# Redesigning a Helical Minibinder Against an FHA Domain-Containing Protein

The target is an FHA domain-containing protein from Comamonadaceae; the chain shown may be a single domain of it.

Target sequence: MDYEKTMLFKPGMALPKIANSRPAPLTPAAPLQADVKVLSGAAAGRQVSLVKVVTTIGKPGVAVASITKRHHGFVLAHVEGDEKPVLNGESITDVPVTLKDGDRIEVVGTTMLFIQR

Starting binder sequence: SNSESLSDRELSPKLRRRLITAFRRHIARYGAKKFGGNVKAVFRNIKAIIDQAKDMDEFIDPAIYFLASAGLFRVFIDAMEEIEEEAAEEEQ

Structure prediction before any mutation:
């Protein structure tokens, strides 16, 4: 209830970028295309194209993660639930993490494959 | 759908107003139970991010980390889904 990690932004201040938040090169105009393919569970075989800014995965009320489309790639973040997503066998933190092609994501026991082309 | 990604857009004055409106609403909705009176400070930080960003990527980057650290990442999800739906309706 007292999640007091309120950011230090103040009116009139230039906003700090997240540390090393700017990817080194500006990506050419080539469109980013990616999918998430479910590998296990009742939804195995489903594939979702990541065309929206935000795509949610998981089970509402239990555990939910999100994949956010950015100009330079895709970012996995925890949204709700006691268990954080597992990325390549390791639980992420509350800090959003950049995905790469072939990454394996597990949410609520369901394993998924991130595919970027 | 095959709609162009909102993530590539510059922040026009209209899009800034939509972001401000959406985030104010969802911060109030989710923050009232978590923070009591701190909702205004959270919104002030989000508005500062919106005002400084030139395009959607410059908004999204600091916004996701700020809201994640505040335990309000659901706010980001819901507000961005609202913005995406509004953009899709305008394309029709």
């Amino acid at each position: 209830m007292d999640y007091e990690k309120t950011m230090l932004f103040k009116p009139g201040m230039a906003l700090p970028k997240i540390a090393n938040s700017r990817p080194a090169p500006l990506t050419p105009a080539a469109p980013l295309q990616a999918d998430v393919k479910v590998l296990s569970g009742a939804a195995a075989g489903r594939q979702v194209s990541l065309v929206k800014v935000v795509t949610t995965i998981g089970k509402p009320g239990v555990a939910v993660a999100s994949i956010t489309k950015r100009h330079h790639g895709f970012v996995l973040a925890h949204v709700e639930g006691d268990e954080k997503p597992v990325l390549n066998g390791e639980s992420i933190t509350d800090v959003p993490v950049t995905l790469k092609d072939g990454d394996r994501i597990e949410v609520v026991g369901t394993t998924m494959l991130f595919i970027q082309r | 759908s095959n709609s162009e990604s909102l993530s590539d857009r510059e922040l026009s004055p209209k899009l800034r107003r939509r972001l401000i409106t959406a985030f104010r609403r969802h911060i109030a909705r989710y923050g009232a139970k978590k923070f009591g009176g701190n909702v205004k400070a959270v919104f002030r930080n989000i508005k500062a991010i919106i005002d400084q960003a030139k395009d959607m990527d410059e908004f999204i980057d600091p916004a996701i980390y700020f809201l994640a650290s505040a335990g309000l990442f659901r706010v980001f999800i819901d507000a961005m889904e609202e913005i995406e739906e509004e953009a899709a309706e305008e394309e029709q």

The structures, the contacts and the direction of every binding change below come from computation, and none has been confirmed by measurement.

## 1. K34D and E84V

The first variant carries two replacements, K34D in a loop and E84V in helix 4. Verdict: a much impaired binder, by prediction, so the starting design remains the baseline. In that baseline, Lys34 only grazes the target's Met1, while Glu84 lies against the target's Lys52 and Val53. With both replacements, the model no longer settles on a reliable placement, so the new contacts cannot be read. Valine has no charge to offer Lys52, which may be part of the loss, but the two changes are not separated.

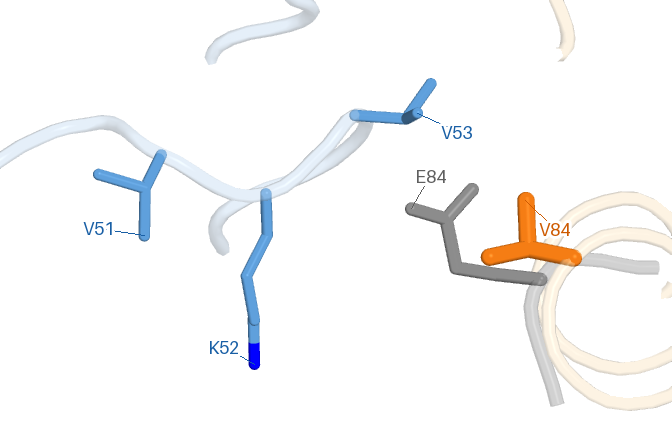
Close-up of E84V, with the old side chain in gray, the new one in orange and the target's Val51, Lys52 and Val53 in blue. Dashes in these pictures mark polar contacts in a single prediction; the text goes by what most predictions agree on, which may be fewer bonds.

## 2. S5F, Y65V and F76Q

This variant combines S5F in the N-terminal loop, Y65V in helix 3 and F76Q in helix 4. Its interaction with the target is predicted to be weakened, and the baseline stands. Before the change, Ser5 makes slight contact with the target's Val51 and Lys69, Tyr65 rests on Pro96, and Phe76 covers Val54 and Thr68. The variant's placement is too uncertain to show what replaces these contacts. One plausible cost is at position 76, where polar glutamine takes over from a large aromatic ring facing Val54.

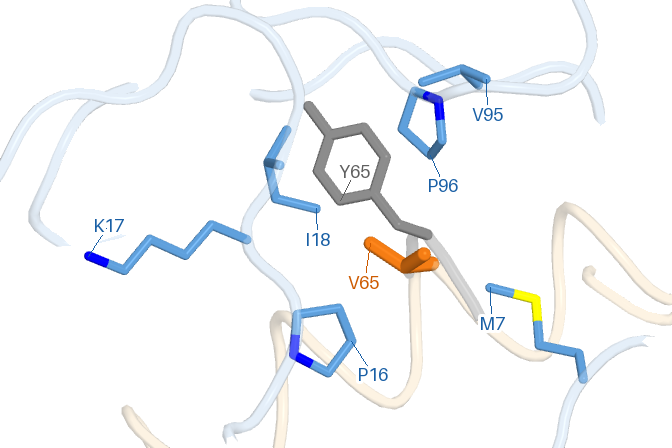
Close-up of Y65V, with the target's Met7, Pro16, Lys17, Ile18, Val95 and Pro96.

## 3. Q52V, Y65V and F66V

Here Q52V in helix 2 joins two replacements in helix 3, Y65V and F66V. What the trio does to binding, according to the prediction, is weaken it; none is carried forward. In the baseline, Gln52 touches the target's Leu15, Tyr65 touches Pro96, and Phe66 touches Met7. Again the model gives no dependable arrangement for the variant. Valine is much smaller than either aromatic residue, so lost contact area is a reasonable suspicion, though the share of each replacement is unknown.

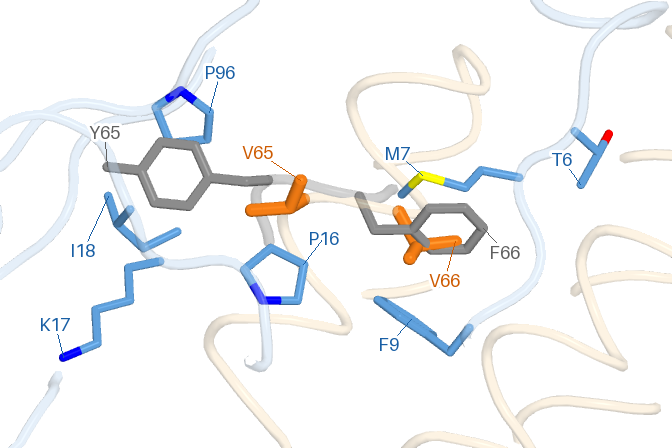
Close-up of Y65V and F66V, with the target's Thr6, Met7, Phe9, Pro16, Lys17, Ile18 and Pro96.

## 4. S5G, K34A and N38P

The replacements are S5G and K34A, both in loops, and N38P in helix 2. Verdict: an impaired binder, by prediction, and the baseline is kept. Ser5 has only light contact with the target's Val51 and Lys69, Lys34 has little more than a brush with Met1, and Asn38 has no lasting contact at all. With so little at stake in the old interface, and no trustworthy placement for the new one, the contacts do not explain the decline.

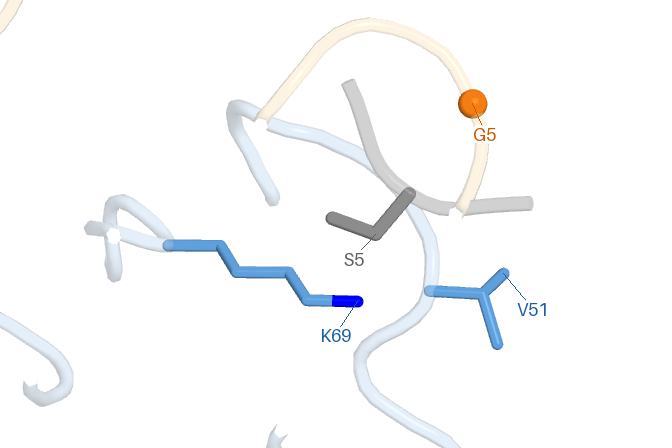
Close-up of S5G, with the target's Val51 and Lys69.

## 5. K34R and E81D

This variant pairs K34R in a loop with E81D in helix 4. Its interaction with the target is predicted to be preserved at about the same level, and the baseline does not change. Arg34 has no lasting contact, where Lys34 had a faint one with the target's Met1. At position 81, a slight touch on Thr56 becomes a slight touch on Lys52 and Val54 as the modelled binder shifts. Both replacements keep the original charge, which may be why so little changes.

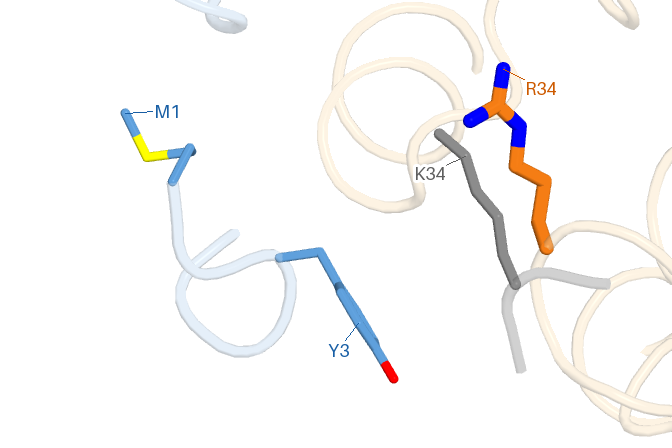
Close-up of K34R, with the target's Met1 and Tyr3.

## 6. S7A, Y65K and A70K

S7A lies in the N-terminal loop; Y65K and A70K are in helix 3. What they do to binding, as predicted, is leave it about as it is, and the baseline is retained. Ser7 sits against the target's Lys69, whereas Ala7 makes only light contact with Val53, Lys69 and Arg70. Lys65 loses Tyr65's contact with Pro96, and position 70 has no lasting contact before or after. The modelled binder also sits differently on the target, so the comparison is loose. Still, the result suggests that the Tyr65 contact is not indispensable.

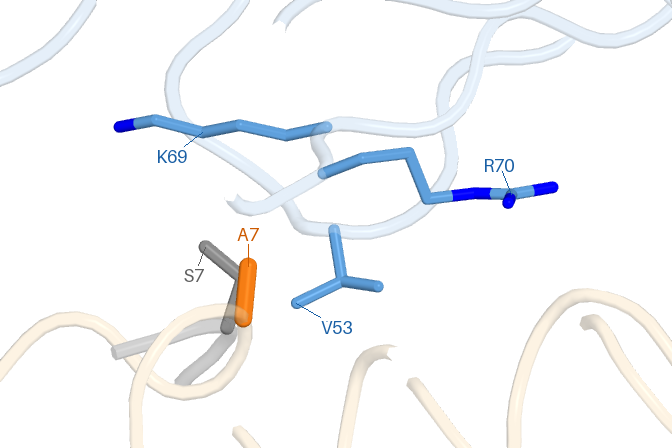
Close-up of S7A, with the target's Val53, Lys69 and Arg70.

## 7. N38R, E81T and E84F

N38R is in helix 2, while E81T and E84F are in helix 4. Verdict: an impaired binder, by prediction, and the baseline stays. Residue 38 lacks lasting contact in either form, and Thr81 gives up Glu81's faint touch on the target's Thr56. Phe84 lies against Val53 and Val54, where Glu84 lay against Lys52 and Val53. Elsewhere, Ile64 gains Thr68, but Leu6 loses Val53, Tyr65 loses Pro96, and Asp57 loses its hydrogen bond to the backbone of His71. The uncharged ring at position 84 cannot pair with Lys52, a possible contributor.

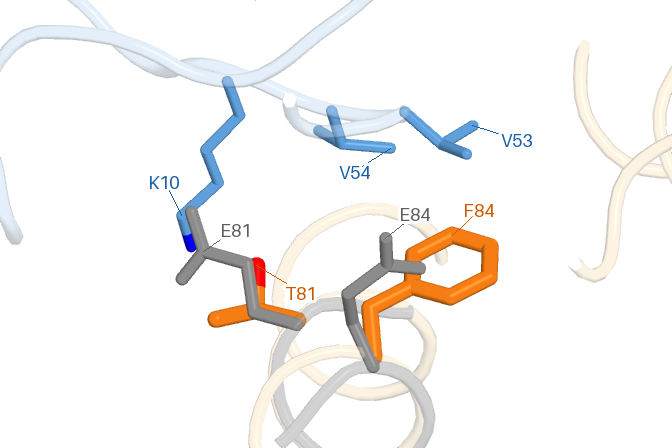
Close-up of E84F and E81T, the old binder laid onto the new pose, with the target's Lys10, Val53 and Val54.

## 8. D61W and R74D

D61W is in helix 3 and R74D in helix 4. The interaction with the target is predicted to be greatly weakened, so neither replacement is kept. Each removes a salt bridge: the binder's Asp61 pairs with the target's Arg70, and the binder's Arg74 pairs with the target's Glu80. The model finds no convincing placement for the variant. At position 74, a negative aspartate would face a negative glutamate, and that likely repulsion may be one reason for the decline.

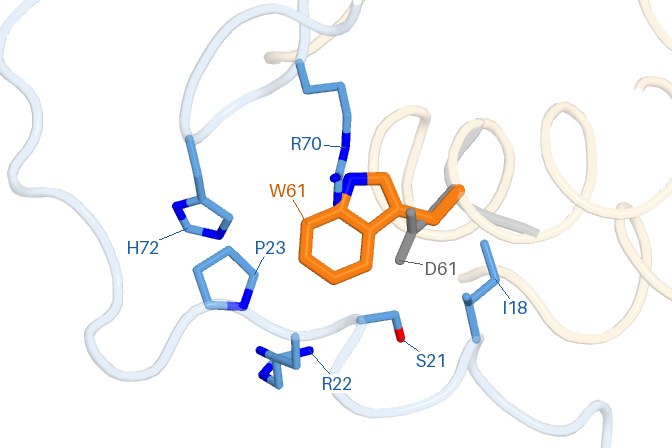
Close-up of D61W, the variant laid onto the earlier design's pose, with the target's Ile18, Ser21, Arg22, Pro23, Arg70 and His72.

## 9. A48V and R74A

A48V sits in helix 2 and R74A in helix 4. What this pair does to binding, by prediction, is weaken it greatly, and the baseline is unchanged. Ala48 has no lasting contact with the target, while Arg74 holds its salt bridge with Glu80. The variant's own arrangement is too uncertain to interpret. Alanine carries no charge to answer Glu80, so losing that pairing is a likely factor, although A48V is present too.

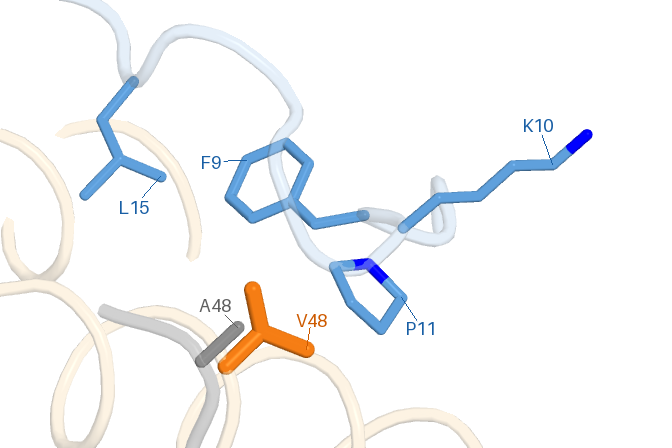
Close-up of A48V, with the target's Phe9, Lys10, Pro11 and Leu15.

## 10. D8E, R44F and Y65E

The three replacements are D8E in the N-terminal loop, R44F in helix 2 and Y65E in helix 3. Verdict: an impaired binder, by prediction, and the baseline holds. Asp8 hydrogen-bonds to the target's His71, Arg44 makes no lasting contact, and Tyr65 lies on Pro96. D8E preserves the charge but lengthens the side chain; Y65E exchanges an aromatic ring for an acid. Without a reliable modelled placement, the contacts cannot say which change matters.

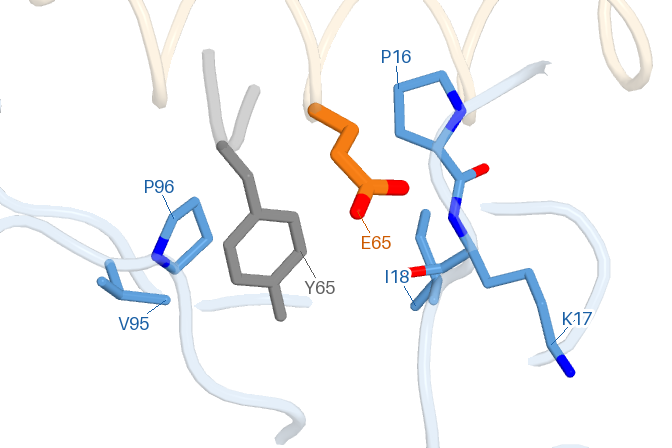
Close-up of Y65E, with the target's Pro16, Lys17, Ile18, Val95 and Pro96.

## 11. S3Y and S69A

S3Y falls in the N-terminal loop and S69A in helix 3. The interaction with the target is predicted to be strengthened, and both replacements enter the baseline. The contacts give little reason for it. Residue 3 has no lasting contact in either form, and Ala69 drops the slight touch that Ser69 had on the target's Met7. The binder shifts in the model, and Met80 even loses its contact with Val53. The gain remains unexplained.

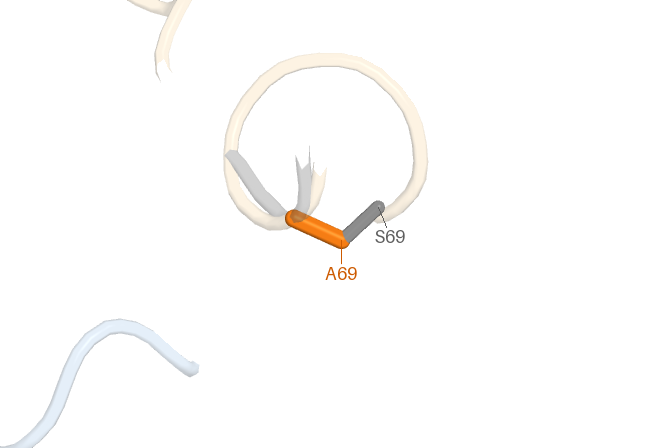
Close-up of S69A, the old binder laid onto the new pose, with no target residue close enough to be drawn.

## 12. S7Y and D61L

On the new baseline, S7Y changes the N-terminal loop and D61L changes helix 3. What they do to binding, the prediction says, is weaken it greatly, so both are dropped. Ser7 lightly touches the target's Val53, Lys69, Arg70 and His71; Tyr7 keeps only Val53. Leu61 still lies against Arg70 but loses Asp61's salt bridge. Ile64 gains Thr68 and Phe73 gains Ser66, while Ala68 loses Pro96 and Arg74 loses Val79. Both new side chains are larger than the old ones, so crowding is a possible cause.

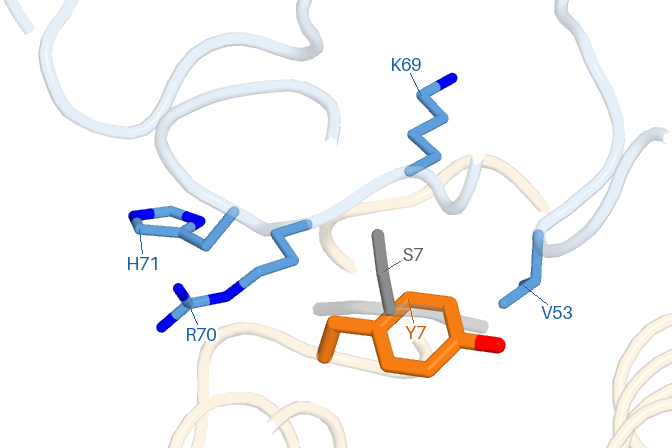
Close-up of S7Y, with the target's Val53, Lys69, Arg70 and His71.

## 13. S7A and E91A

S7A returns in the N-terminal loop, now alongside E91A near the end of helix 4. Verdict: an improved binder, by prediction, and both replacements join the baseline. Ala7 keeps the same light contacts as Ser7, with the target's Val53, Lys69, Arg70 and His71. Residue 91 has no lasting contact before or after. As the binder shifts, Asp57 comes to rest against Arg70, a pairing of opposite charges that may help. The separate effects of S7A and E91A are not resolved.

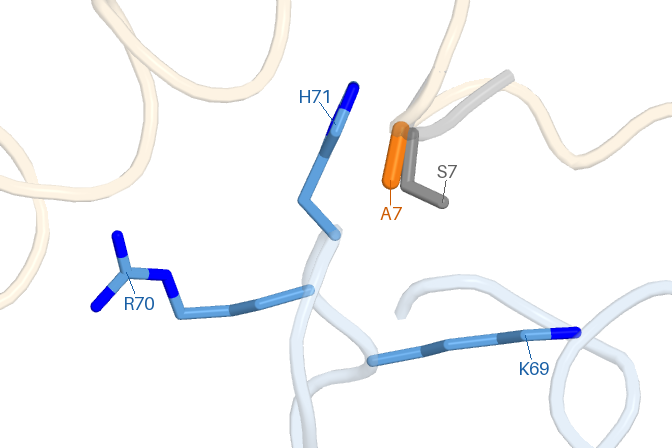
Close-up of S7A, the old binder laid onto the new pose, with the target's Lys69, Arg70 and His71.

## 14. D8H, D61G and F73M

This variant brings together D8H in the N-terminal loop, D61G in helix 3 and F73M in helix 4. Its interaction with the target is predicted to be strengthened, and all three replacements are carried forward. His8 keeps both the contact and the hydrogen bond that Asp8 made with the target's His71. Met73 still covers Ala77 and Val79, as a hydrophobic side chain plausibly can. Gly61, however, barely reaches Arg70 and gives up the salt bridge. The contacts therefore show what is retained, but not where the gain arises.

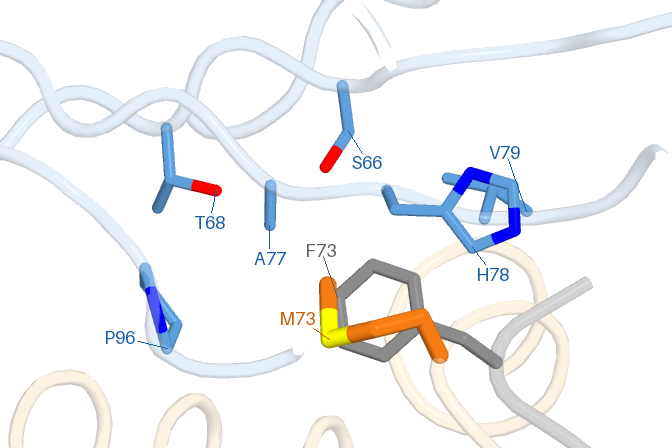
Close-up of F73M, with the target's Ser66, Thr68, Ala77, His78, Val79 and Pro96.

## 15. G61E and A68N

Both replacements, G61E and A68N, are in helix 3. What they do to binding, by prediction, is weaken it greatly, and the baseline keeps Gly61 and Ala68. The contacts alone would suggest otherwise. Glu61 forms a salt bridge with the target's Arg70, and Asn68 stays against Pro96 while adding a hydrogen bond to the backbone of Asp94. Ala7 gains Lys69, Met80 gains Val53, and Asp57 gains a hydrogen bond to His71 but loses its own salt bridge with Arg70. Nothing in this list accounts for so large a decline.

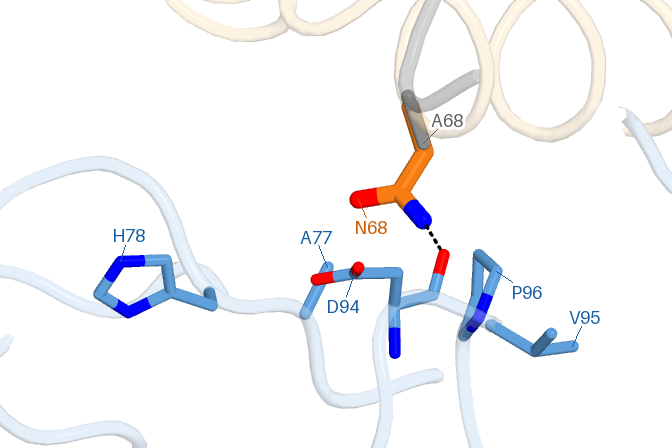
Close-up of A68N, the old binder laid onto the new pose, with the target's Ala77, His78, Asp94, Val95 and Pro96.

## 16. A48M and E58Q

A48M is in helix 2 and E58Q in helix 3. Verdict: an equivalent binder, by prediction, and the baseline is left alone. Neither position has lasting contact with the target, before or after, although the modelled binder shifts a little. Changes of size at position 48 and of charge at position 58 seem to matter little when the side chains do not engage the target.

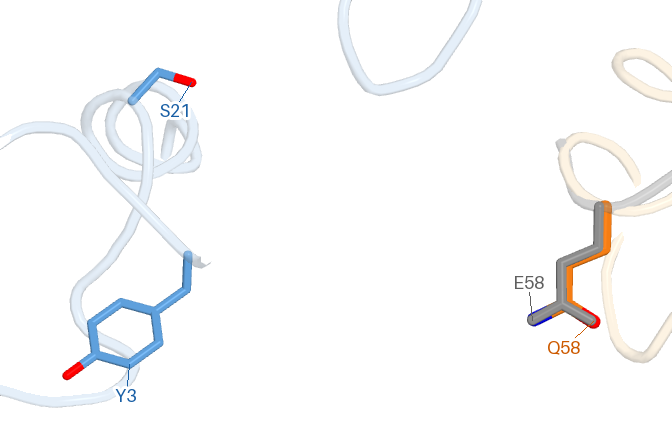
Close-up of E58Q, with the target's Tyr3 and Ser21.

## 17. I64E, Y65D and I77V

I64E and Y65D are neighbors in helix 3, and I77V is in helix 4. The interaction with the target is predicted to be strengthened, and all three replacements are adopted. Ile64 touches the target's Thr68 and Val75; Glu64 hydrogen-bonds to Thr68, touches Pro96 and forms a salt bridge with Arg70. Asp65 gives up Tyr65's contacts with Val95 and Pro96 for a second salt bridge to Arg70. Val77 keeps Thr56 and Val79 and adds Val54. Ile60 and Met80 gain Val53, and Met73 gains His78. In exchange, His8 loses its hydrogen bond to His71, and Asp57 loses both its salt bridge with Arg70 and its hydrogen bond to the backbone of His71. Two acids near a positive arginine offer a plausible reason for the gain, but I77V arrives with them.

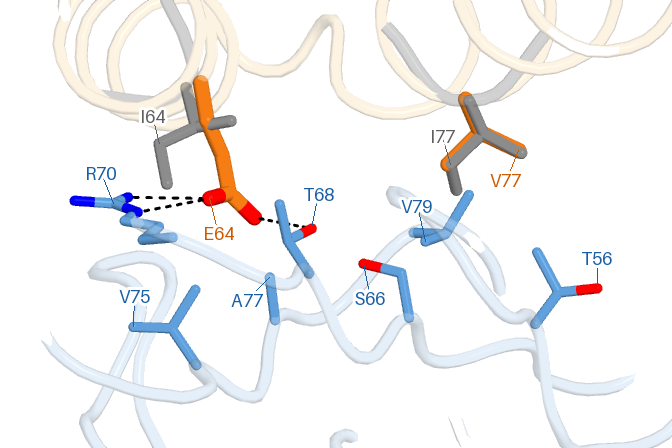
Close-up of I64E and I77V, the old binder laid onto the new pose, with the target's Thr56, Ser66, Thr68, Arg70, Val75, Ala77 and Val79.

## The final design

The last baseline is the best design overall, predicted to bind far better than the start. It carries S3Y, S7A, D8H, D61G, I64E, Y65D, S69A, F73M, I77V and E91A.

Final binder sequence: SNYESLAHRELSPKLRRRLITAFRRHIARYGAKKFGGNVKAVFRNIKAIIDQAKDMDEFIGPAEDFLAAAGLMRVFVDAMEEIEEEAAEEAQ

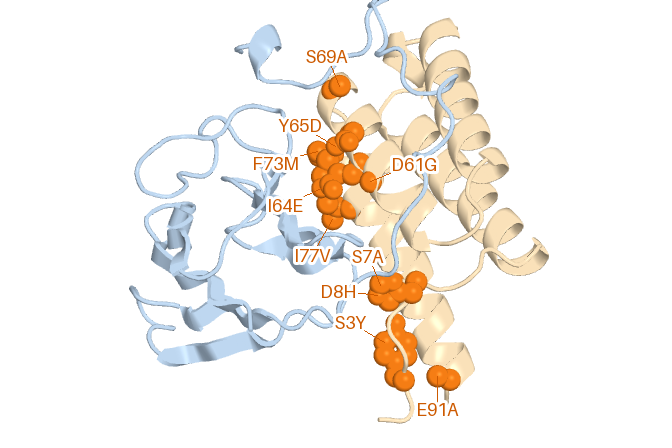
The whole final complex, with the target in pale blue, the binder in pale orange and the side chains that differ from the start as orange spheres.

## What this target wants from a binder

The predictions favor a hydrophobic face on helix 4. In the final model, Met73, Phe76, Val77 and Met80 cover the target's Val53, Val54, Thr56, Thr68, Ala77 and Val79. Methionine at 73 and valine at 77 both appear in improved variants, so the exact shape has some latitude. Polar glutamine at 76 appears only in a weakened one, alongside other changes.

Charge matters at the edges. Arg74 faces the target's Glu80, and both variants that remove its positive charge are predicted to be far worse, though never in isolation. Glu84 sits beside Lys52 and Val53, and its two uncharged replacements also appear only in weakened variants. Keeping both residues is the cautious choice.

The target's Arg70 favors acidic partners, but their position counts. The final model meets it with Glu64 and Asp65. At position 61, glycine is accepted in an improved variant, while tryptophan, leucine and glutamate all appear in much weaker ones, the last despite its salt bridge. Position 65 depends on its surroundings: valine and glutamate accompany losses, lysine no clear change, and aspartate a gain on a later baseline.

In the N-terminal loop, small alanine at position 7 is tolerated or better, whereas bulky tyrosine accompanies a large loss. In helix 3, Ala68 against Pro96 is best left alone on present evidence. Above all, the predictions advise against counting contacts: some variants gain them and decline, and others improve with no visible cause.